Editing a helical minibinder against a chorismate mutase domain

The starting design was a 90-residue minibinder that laid its second and third helices against a bacterial chorismate mutase domain-containing protein.

Target: MSKKELSNLRNQINKLDEKLFSMIFKRMNIAKKIGEIKVQHNMEITNSDRENELIKHILGLPDNNLDQGEIESIYKLFFSISKKRQDYNK

Starting binder: GITKEEVLQNLEFAEQYIEESFKGIKNIGYQMIKFDLLDAIDDLKAALEKATTQEQYDSVQQALEQLMPIVEDVLAEEEADRLEEELENQ

Co-folded model of the target and the binder:
Amino acid sequence: MSKKELSNLRNQINKLDEKLFSMIFKRMNIAKKIGEIKVQHNMEITNSDRENELIKHILGLPDNNLDQGEIESIYKLFFSISKKRQDYNK
Amino acid sequence: GITKEEVLQNLEFAEQYIEESFKGIKNIGYQMIKFDLLDAIDDLKAALEKATTQEQYDSVQQALEQLMPIVEDVLAEEEADRLEEELENQ
């Protein structure tokens, strides 16, 4: 593998990372807006079965190289951060 | 004023609208945002189930009316991202 080929792969990884974090930021902004609505109307944040549905969906994606524990850890972190952005009373 | 049954019907229509509008979107980040939006609908349904006053019915309905523009903004962002990606691949 040439130095040029390695450099190109590193650039591709960097671009993928930027897209990944851009989507994380969009999701956090949506969570914040949802939280503002819930605070305005004095509504509770609940746990739902939809978290498990998403984890099962991710587990079934083609080209998945991650095990269930790794996927659960990643998703639980994202969900935890999203719920923190929704919770204005802490 | 709006009835509890009418608010419930509006929540169910919104849920189906979200499900149908995100159907076929392959970007997993937007599918994760879909689940955040559906979680918000679930929270509104839970609030409606406990509601006993006209003021509470109105509040759930108003929260739904504030949520739906956010749904539309997300769908517009997904369309813009998808078109931009297509242009980059030309």
């Amino acid at each position: 593998m040439s130095k040029k080929e390695l450099s190109n792969l590193r650039n591709q990884i960097n671009k993928l990372d930027e897209k990944l974090f851009s989507m994380i930021f969009k999701r956090m902004n949506i969570a914040k807006k949802i939280g503002e609505i819930k605070v305005q109307h004095n509504m509770e944040i609940t746990n739902s079965d939809r978290e498990n549905e998403l984890i099962k969906h991710i587990l079934g994606l083609p080209d998945n190289n991650l095990d269930q524990g790794e996927i659960e850890s990643i998703y639980k972190l994202f969900f935890s951060i999203s719920k923190k952005r929704q919770d204005y009373n802490k | 004023g709006i009835t509890k049954e009418e608010v419930l019907q509006n929540l169910e229509f919104a849920e189906q609208y979200i499900e149908e509008s995100f159907k076929g979107i392959k970007n997993i980040g937007y599918q994760m945002i879909k689940f955040d939006l559906l979680d918000a609908i679930d929270d509104l349904k839970a609030a409606l189930e406990k509601a006993t006053t006209q003021e509470q019915y109105d509040s759930v309905q108003q929260a739904l009316e504030q949520l739906m523009p956010i749904v539309e903004d997300v769908l517009a962002e997904e369309e813009a991202d998808r078109l931009e990606e297509e242009l980059e691949n030309q």

Binder M32, I33 and F35 supplied nonpolar packing around target R27, I30 and L54, while binder D36, D42 and D43 paired with target R27, R50 and K38, respectively. Helix 3 ran past target H41, I37 and I30. Every structure and binding verdict here came from prediction, with nothing measured.

The first mutant, S to A at position 59 and A to S at position 63, ranked lower than the start. In helix 3, A59 lost serine's hydrogen bonds to target H41. S63 made its own, but placing a hydroxyl against nonpolar target M43 may have been a poor trade.

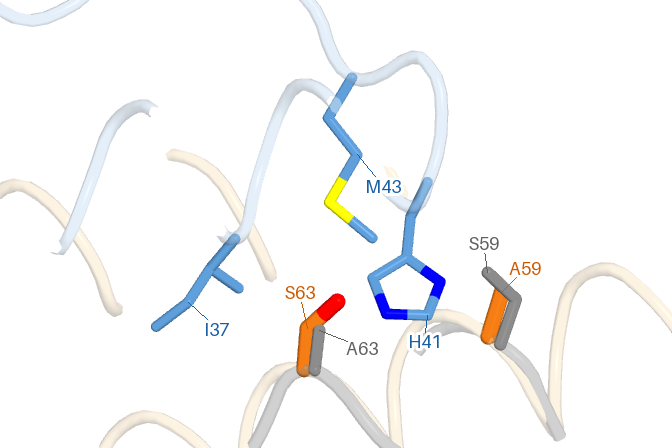
Binder S to A at position 59 and A to S at position 63 near target H41 and M43, with old side chains gray, new ones orange and target residues blue. Here and below, any dashes link polar atoms that lie close in one sampled model; the text follows the consensus of the predictions, so the two can differ.

D to A at position 43, L to K at position 44 and S to P at position 59 gave a poorer predicted binder. A43 gave up the salt bridge to target K38 and hydrogen bonds to target T46. That loss, lysine's charge against target M43 or proline's strain on helix 3 could each have contributed.

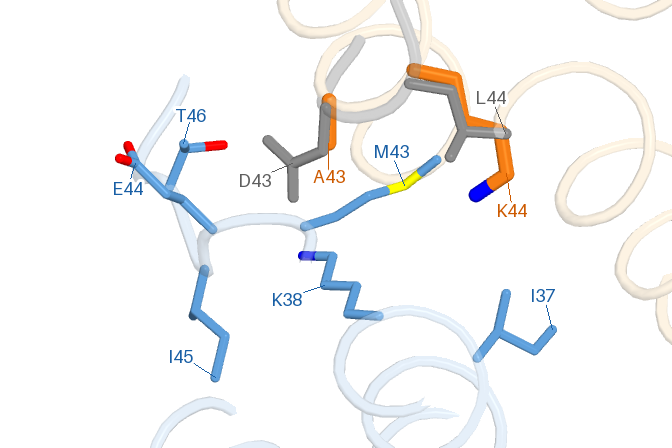
D to A at position 43 and L to K at position 44, near target K38, M43 and T46.

E to L at position 19, D to A at position 36 and I to L at position 70 left the ranking about the same. L70 kept the packing against target I30 and K33. A36 dropped the salt bridge to target R27, suggesting that this pair was dispensable.

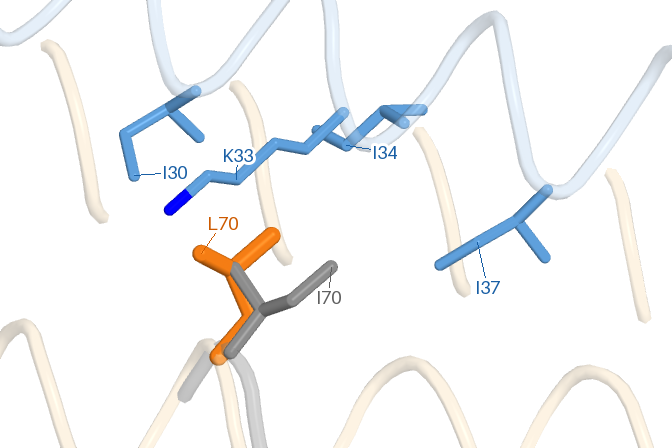
I to L at position 70, beside target I30 and K33.

Y to R at position 30, K to D at position 50 and A to L at position 63 were strongly disfavored by the calculation. The mutant could not be placed reliably. Binder Y30 had rested on target M23 and binder K50 had paired with target E44, so lost packing and charge repulsion were possible causes, as was crowding by L63.

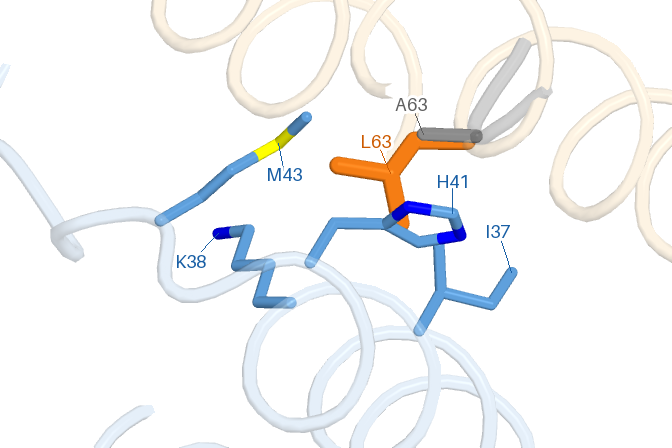
A to L at position 63, overlaid on the earlier pose near target H41 and M43.

With I to E at position 33 and A to S at position 63, the design was predicted to bind far more weakly. Its pose was uncertain. Binder I33 had nestled against target R27 and I30, where burying a carboxylate might be costly.

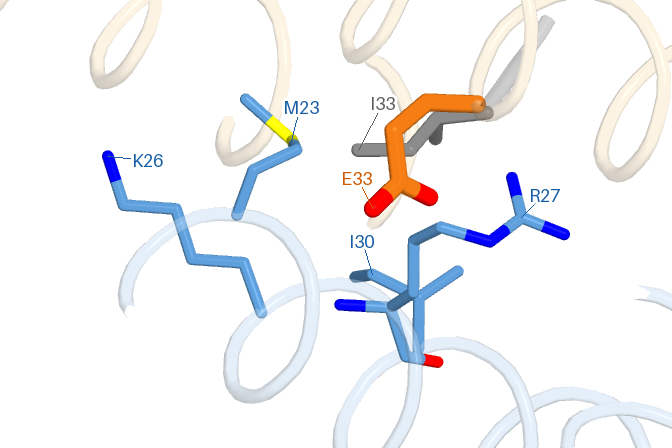
I to E at position 33, near target R27 and I30.

Y to H at position 30, D to N at position 42 and D to F at position 43 ranked far lower. No dependable arrangement emerged, though removing acidic partners of target R50 and K38 was a plausible cause.

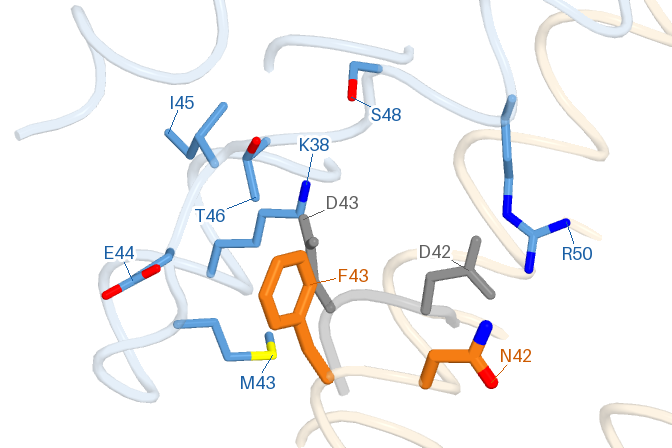
D to N at position 42 and D to F at position 43, near target K38, T46 and R50.

D to Q at position 36, L to W at position 38 and D to N at position 39 ranked about level with the start. These helix 2 residues all stayed engaged: Q36 hydrogen-bonded to the backbone of target R27, W38 lay against target R50, and N39 kept the bond to target S48.

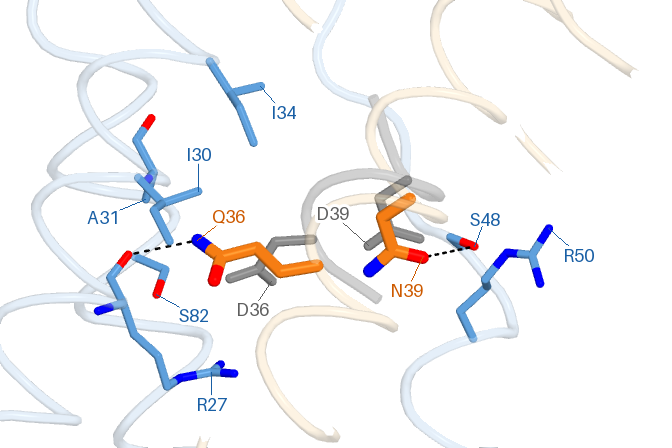
D to Q at position 36 and D to N at position 39, near target R27, I30 and S48.

E to D at position 19 with F to L at position 35 made little predicted difference. Position 19 hardly reached the target. L35 still covered target R50 and L54 and exchanged target E53 for F79, so a smaller hydrophobe apparently sufficed here.

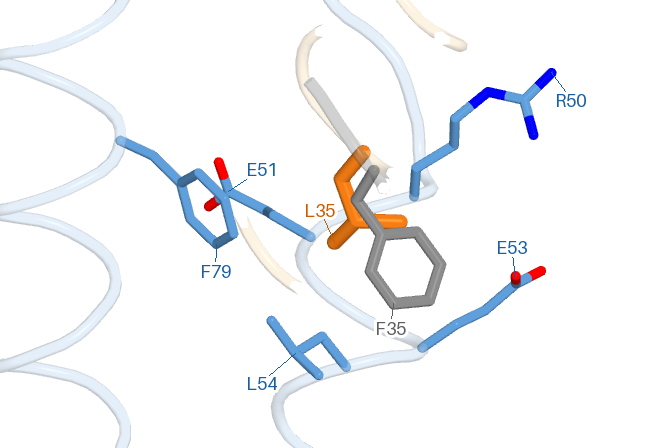
F to L at position 35, among target R50, L54 and F79.

Q to I at position 31 with L to M at position 44 was predicted to bind more tightly and became the running best. Q31 had made no lasting contact, whereas I31 packed against target H57. M44, like leucine, touched target M43. The added nonpolar contact probably helped, but neither edit was tested alone.

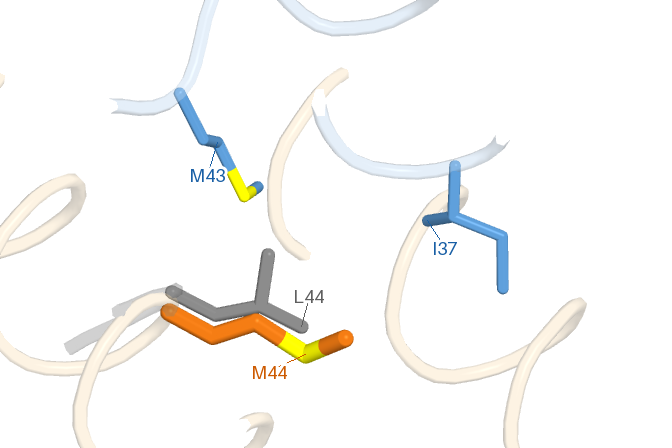
L to M at position 44, near target I37 and M43.

On that background, F to Y at position 35 and E to A at position 55 ranked about the same. Tyrosine covered target R50, E53 and L54 as phenylalanine had, and position 55 stayed off the interface.

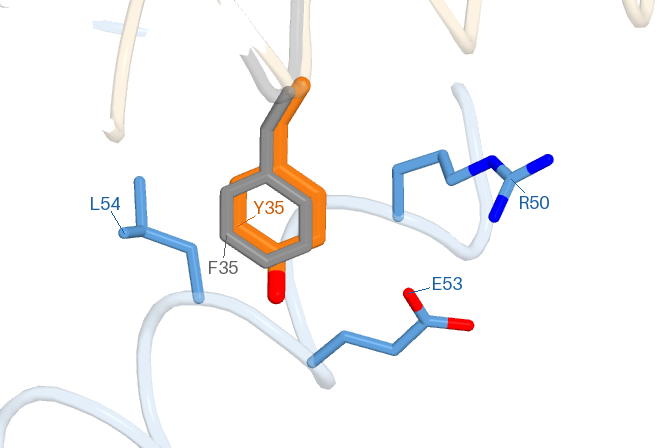
F to Y at position 35, against target R50, E53 and L54.

A to Y at position 47 and E to A at position 77 also left predicted binding about level. The bulkier Y47 found no partner beyond target M43, and A77 shed a salt bridge to target K26 without evident net cost.

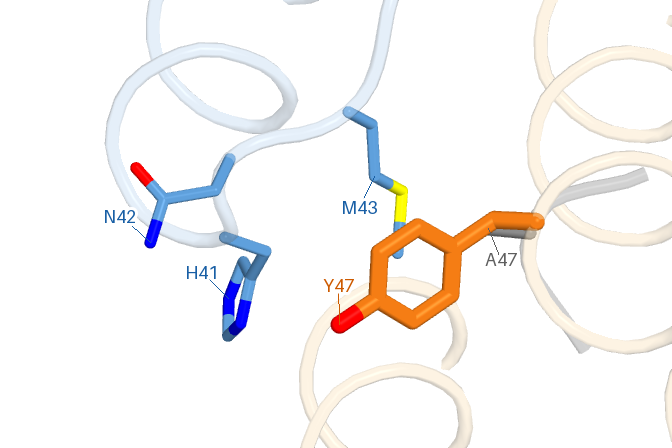
A to Y at position 47, near target H41, N42 and M43.

Y to K at position 30, D to E at position 43 and L to I at position 67 ranked lower. E43 retained its bonds to target K38 and T46, and I67 still met target I37. K30 lost the tyrosine's hold on target M23 and K26, making it a likely suspect, although binder E15 also lost its bridge to target R50.

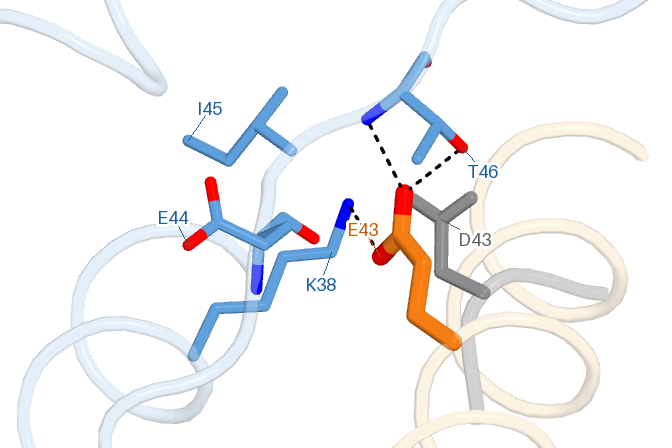
D to E at position 43, near target K38 and T46.

I to L at position 31, A to Y at position 63 and V to W at position 74 made a far poorer predicted binder. Its placement was unreliable. Large rings may not have fitted where A63 had met target H41 and M43, or where binder V74 had met target I30.

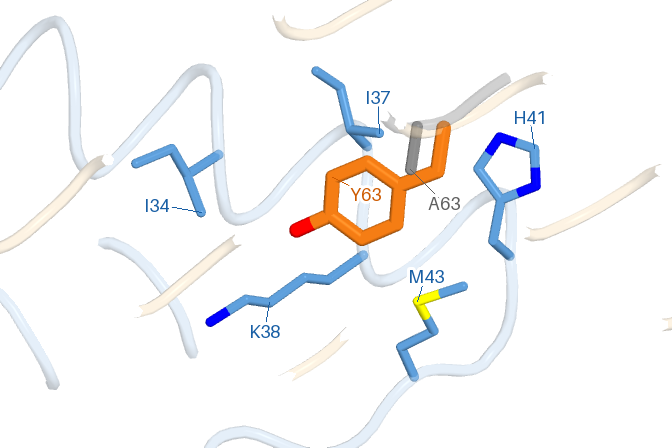
A to Y at position 63, near target I37, H41 and M43.

L to V at position 38, D to E at position 39 and E to L at position 77 ranked alongside the running best. V38 still touched target R50, while L77 let go of target K26. E39 paired with target K83 but approached target E51, so attraction and repulsion may have cancelled.

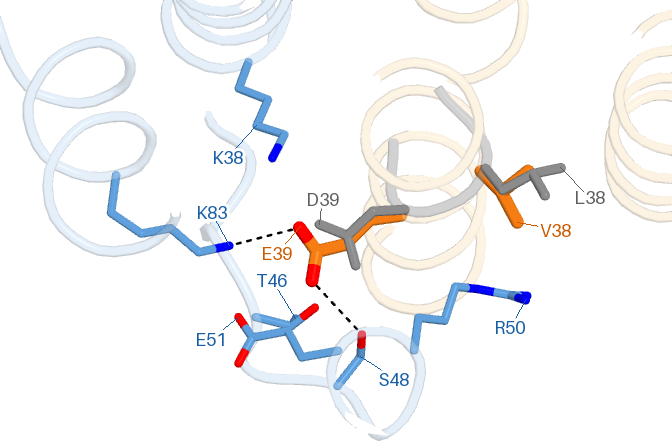
L to V at position 38 and D to E at position 39, near target R50, E51 and K83.

E to W at position 15, I to V at position 33 and Q to Y at position 66 ranked far lower. W15 in helix 1 replaced a salt bridge to target R50 with packing, and Y66 lost hydrogen bonds to target Q40 and H41. The smaller V33 kept its partners, but binder V60 and A63 left target M43. These losses may have added up.

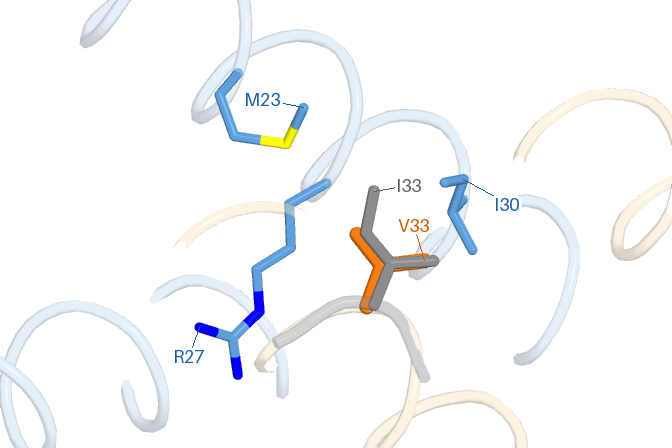
I to V at position 33, beside target R27 and I30.

F to Y at position 35, A to T at position 47 and Q to E at position 66 were favored by the calculation and carried forward. This time Y35 hydrogen-bonded to target H57. T47 bonded to the backbone of target E44, and E66 kept a bond to target H41. Since tyrosine had brought no gain earlier, the benefit may have depended on its companions.

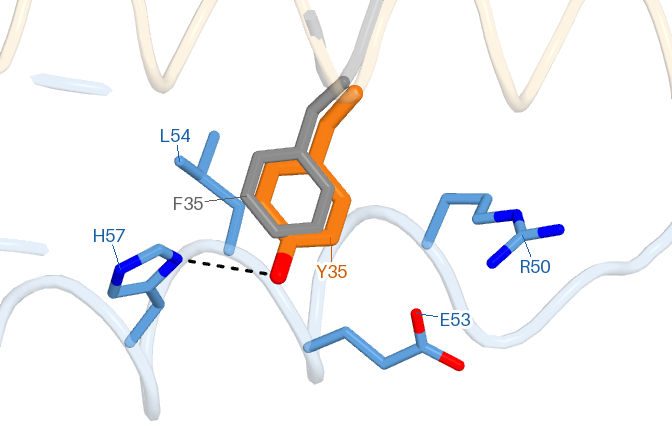
F to Y at position 35, near target R50, L54 and H57.

Y to L at position 35, L to N at position 38 and M to L at position 44 gave a mutant predicted to bind more weakly. N38 and L44 kept their neighbors, but both L35 and binder I31 were out of contact with target H57. Leucine had been tolerated at position 35 before those contacts existed, so their loss may explain the difference.

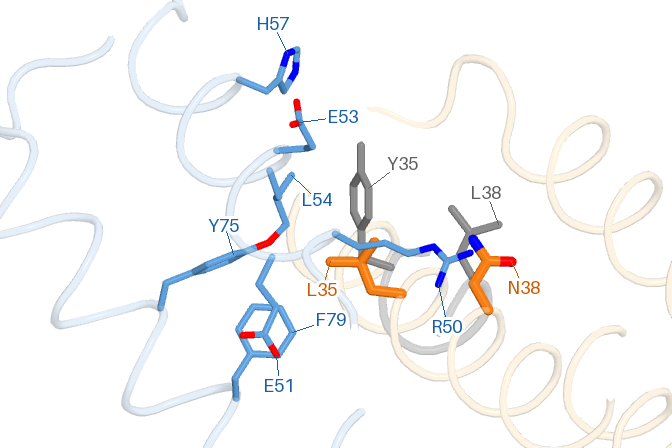
Y to L at position 35 and L to N at position 38, near target R50, H57 and F79.

K to A at position 23 and E to A at position 55 left the ranking essentially unchanged. Neither site, in a loop and helix 3 respectively, engaged the target consistently before or after.

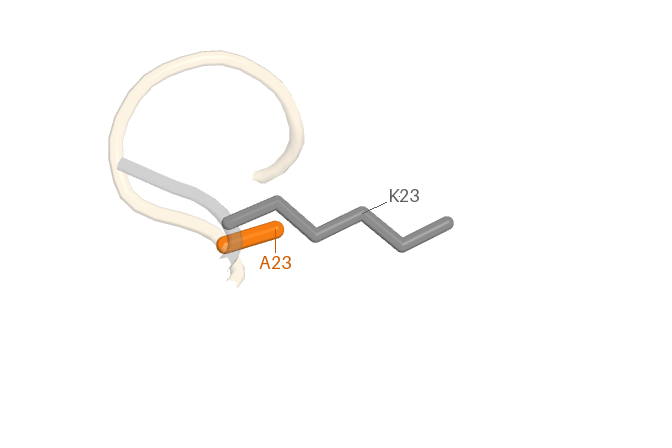
K to A at position 23, with no target residue close enough to draw.

I to P at position 28, A to L at position 40 and E to A at position 55 ranked higher and were kept. A40 had only grazed the target, whereas L40 packed against target I34, I37 and K38, plausibly filling spare room. P28 drew back from target I58 as binder I31 reached it, and A55 stayed clear. No mutant separated these contributions.

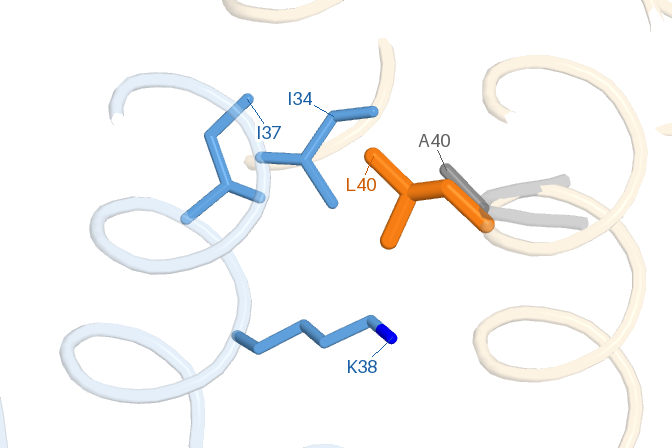
A to L at position 40, against target I34, I37 and K38.

That mutant was the overall best, a far better predicted binder than the start, with a confidently modelled interface. It carried the new residues P28, I31, Y35, L40, M44, T47, A55 and E66.

Final binder: GITKEEVLQNLEFAEQYIEESFKGIKNPGYIMIKYDLLDLIDDMKATLEKATTQAQYDSVQQALEELMPIVEDVLAEEEADRLEEELENQ

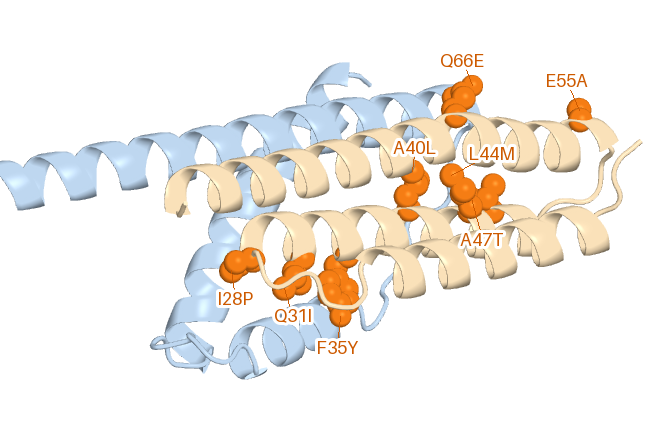
The final complex, with the target pale blue, the binder pale orange and side chains differing from the start as orange spheres.

For this target, the predictions favor a helix 2 rich in nonpolar contacts: binder I31 against target H57 and I58, binder M32 and I33 around target R27, binder L40 against target I34 and I37, and binder M44 on target M43. Around these they favor polar partners: acids at binder positions 15 and 42 for target R50 and at 43 for target K38, tyrosines at 30 and 35 for target K26 and H57, threonine at 47 for the backbone of target E44, and hydrogen-bonding groups at 59 and 66 for target H41.

They disfavor charge at binder positions 33 and 44, removing the acid at 43, replacing Y30 and enlarging A63, while positions 36, 38, 39 and 77 appear more forgiving. Because every mutant combined edits, each of these single-position preferences remains an inference.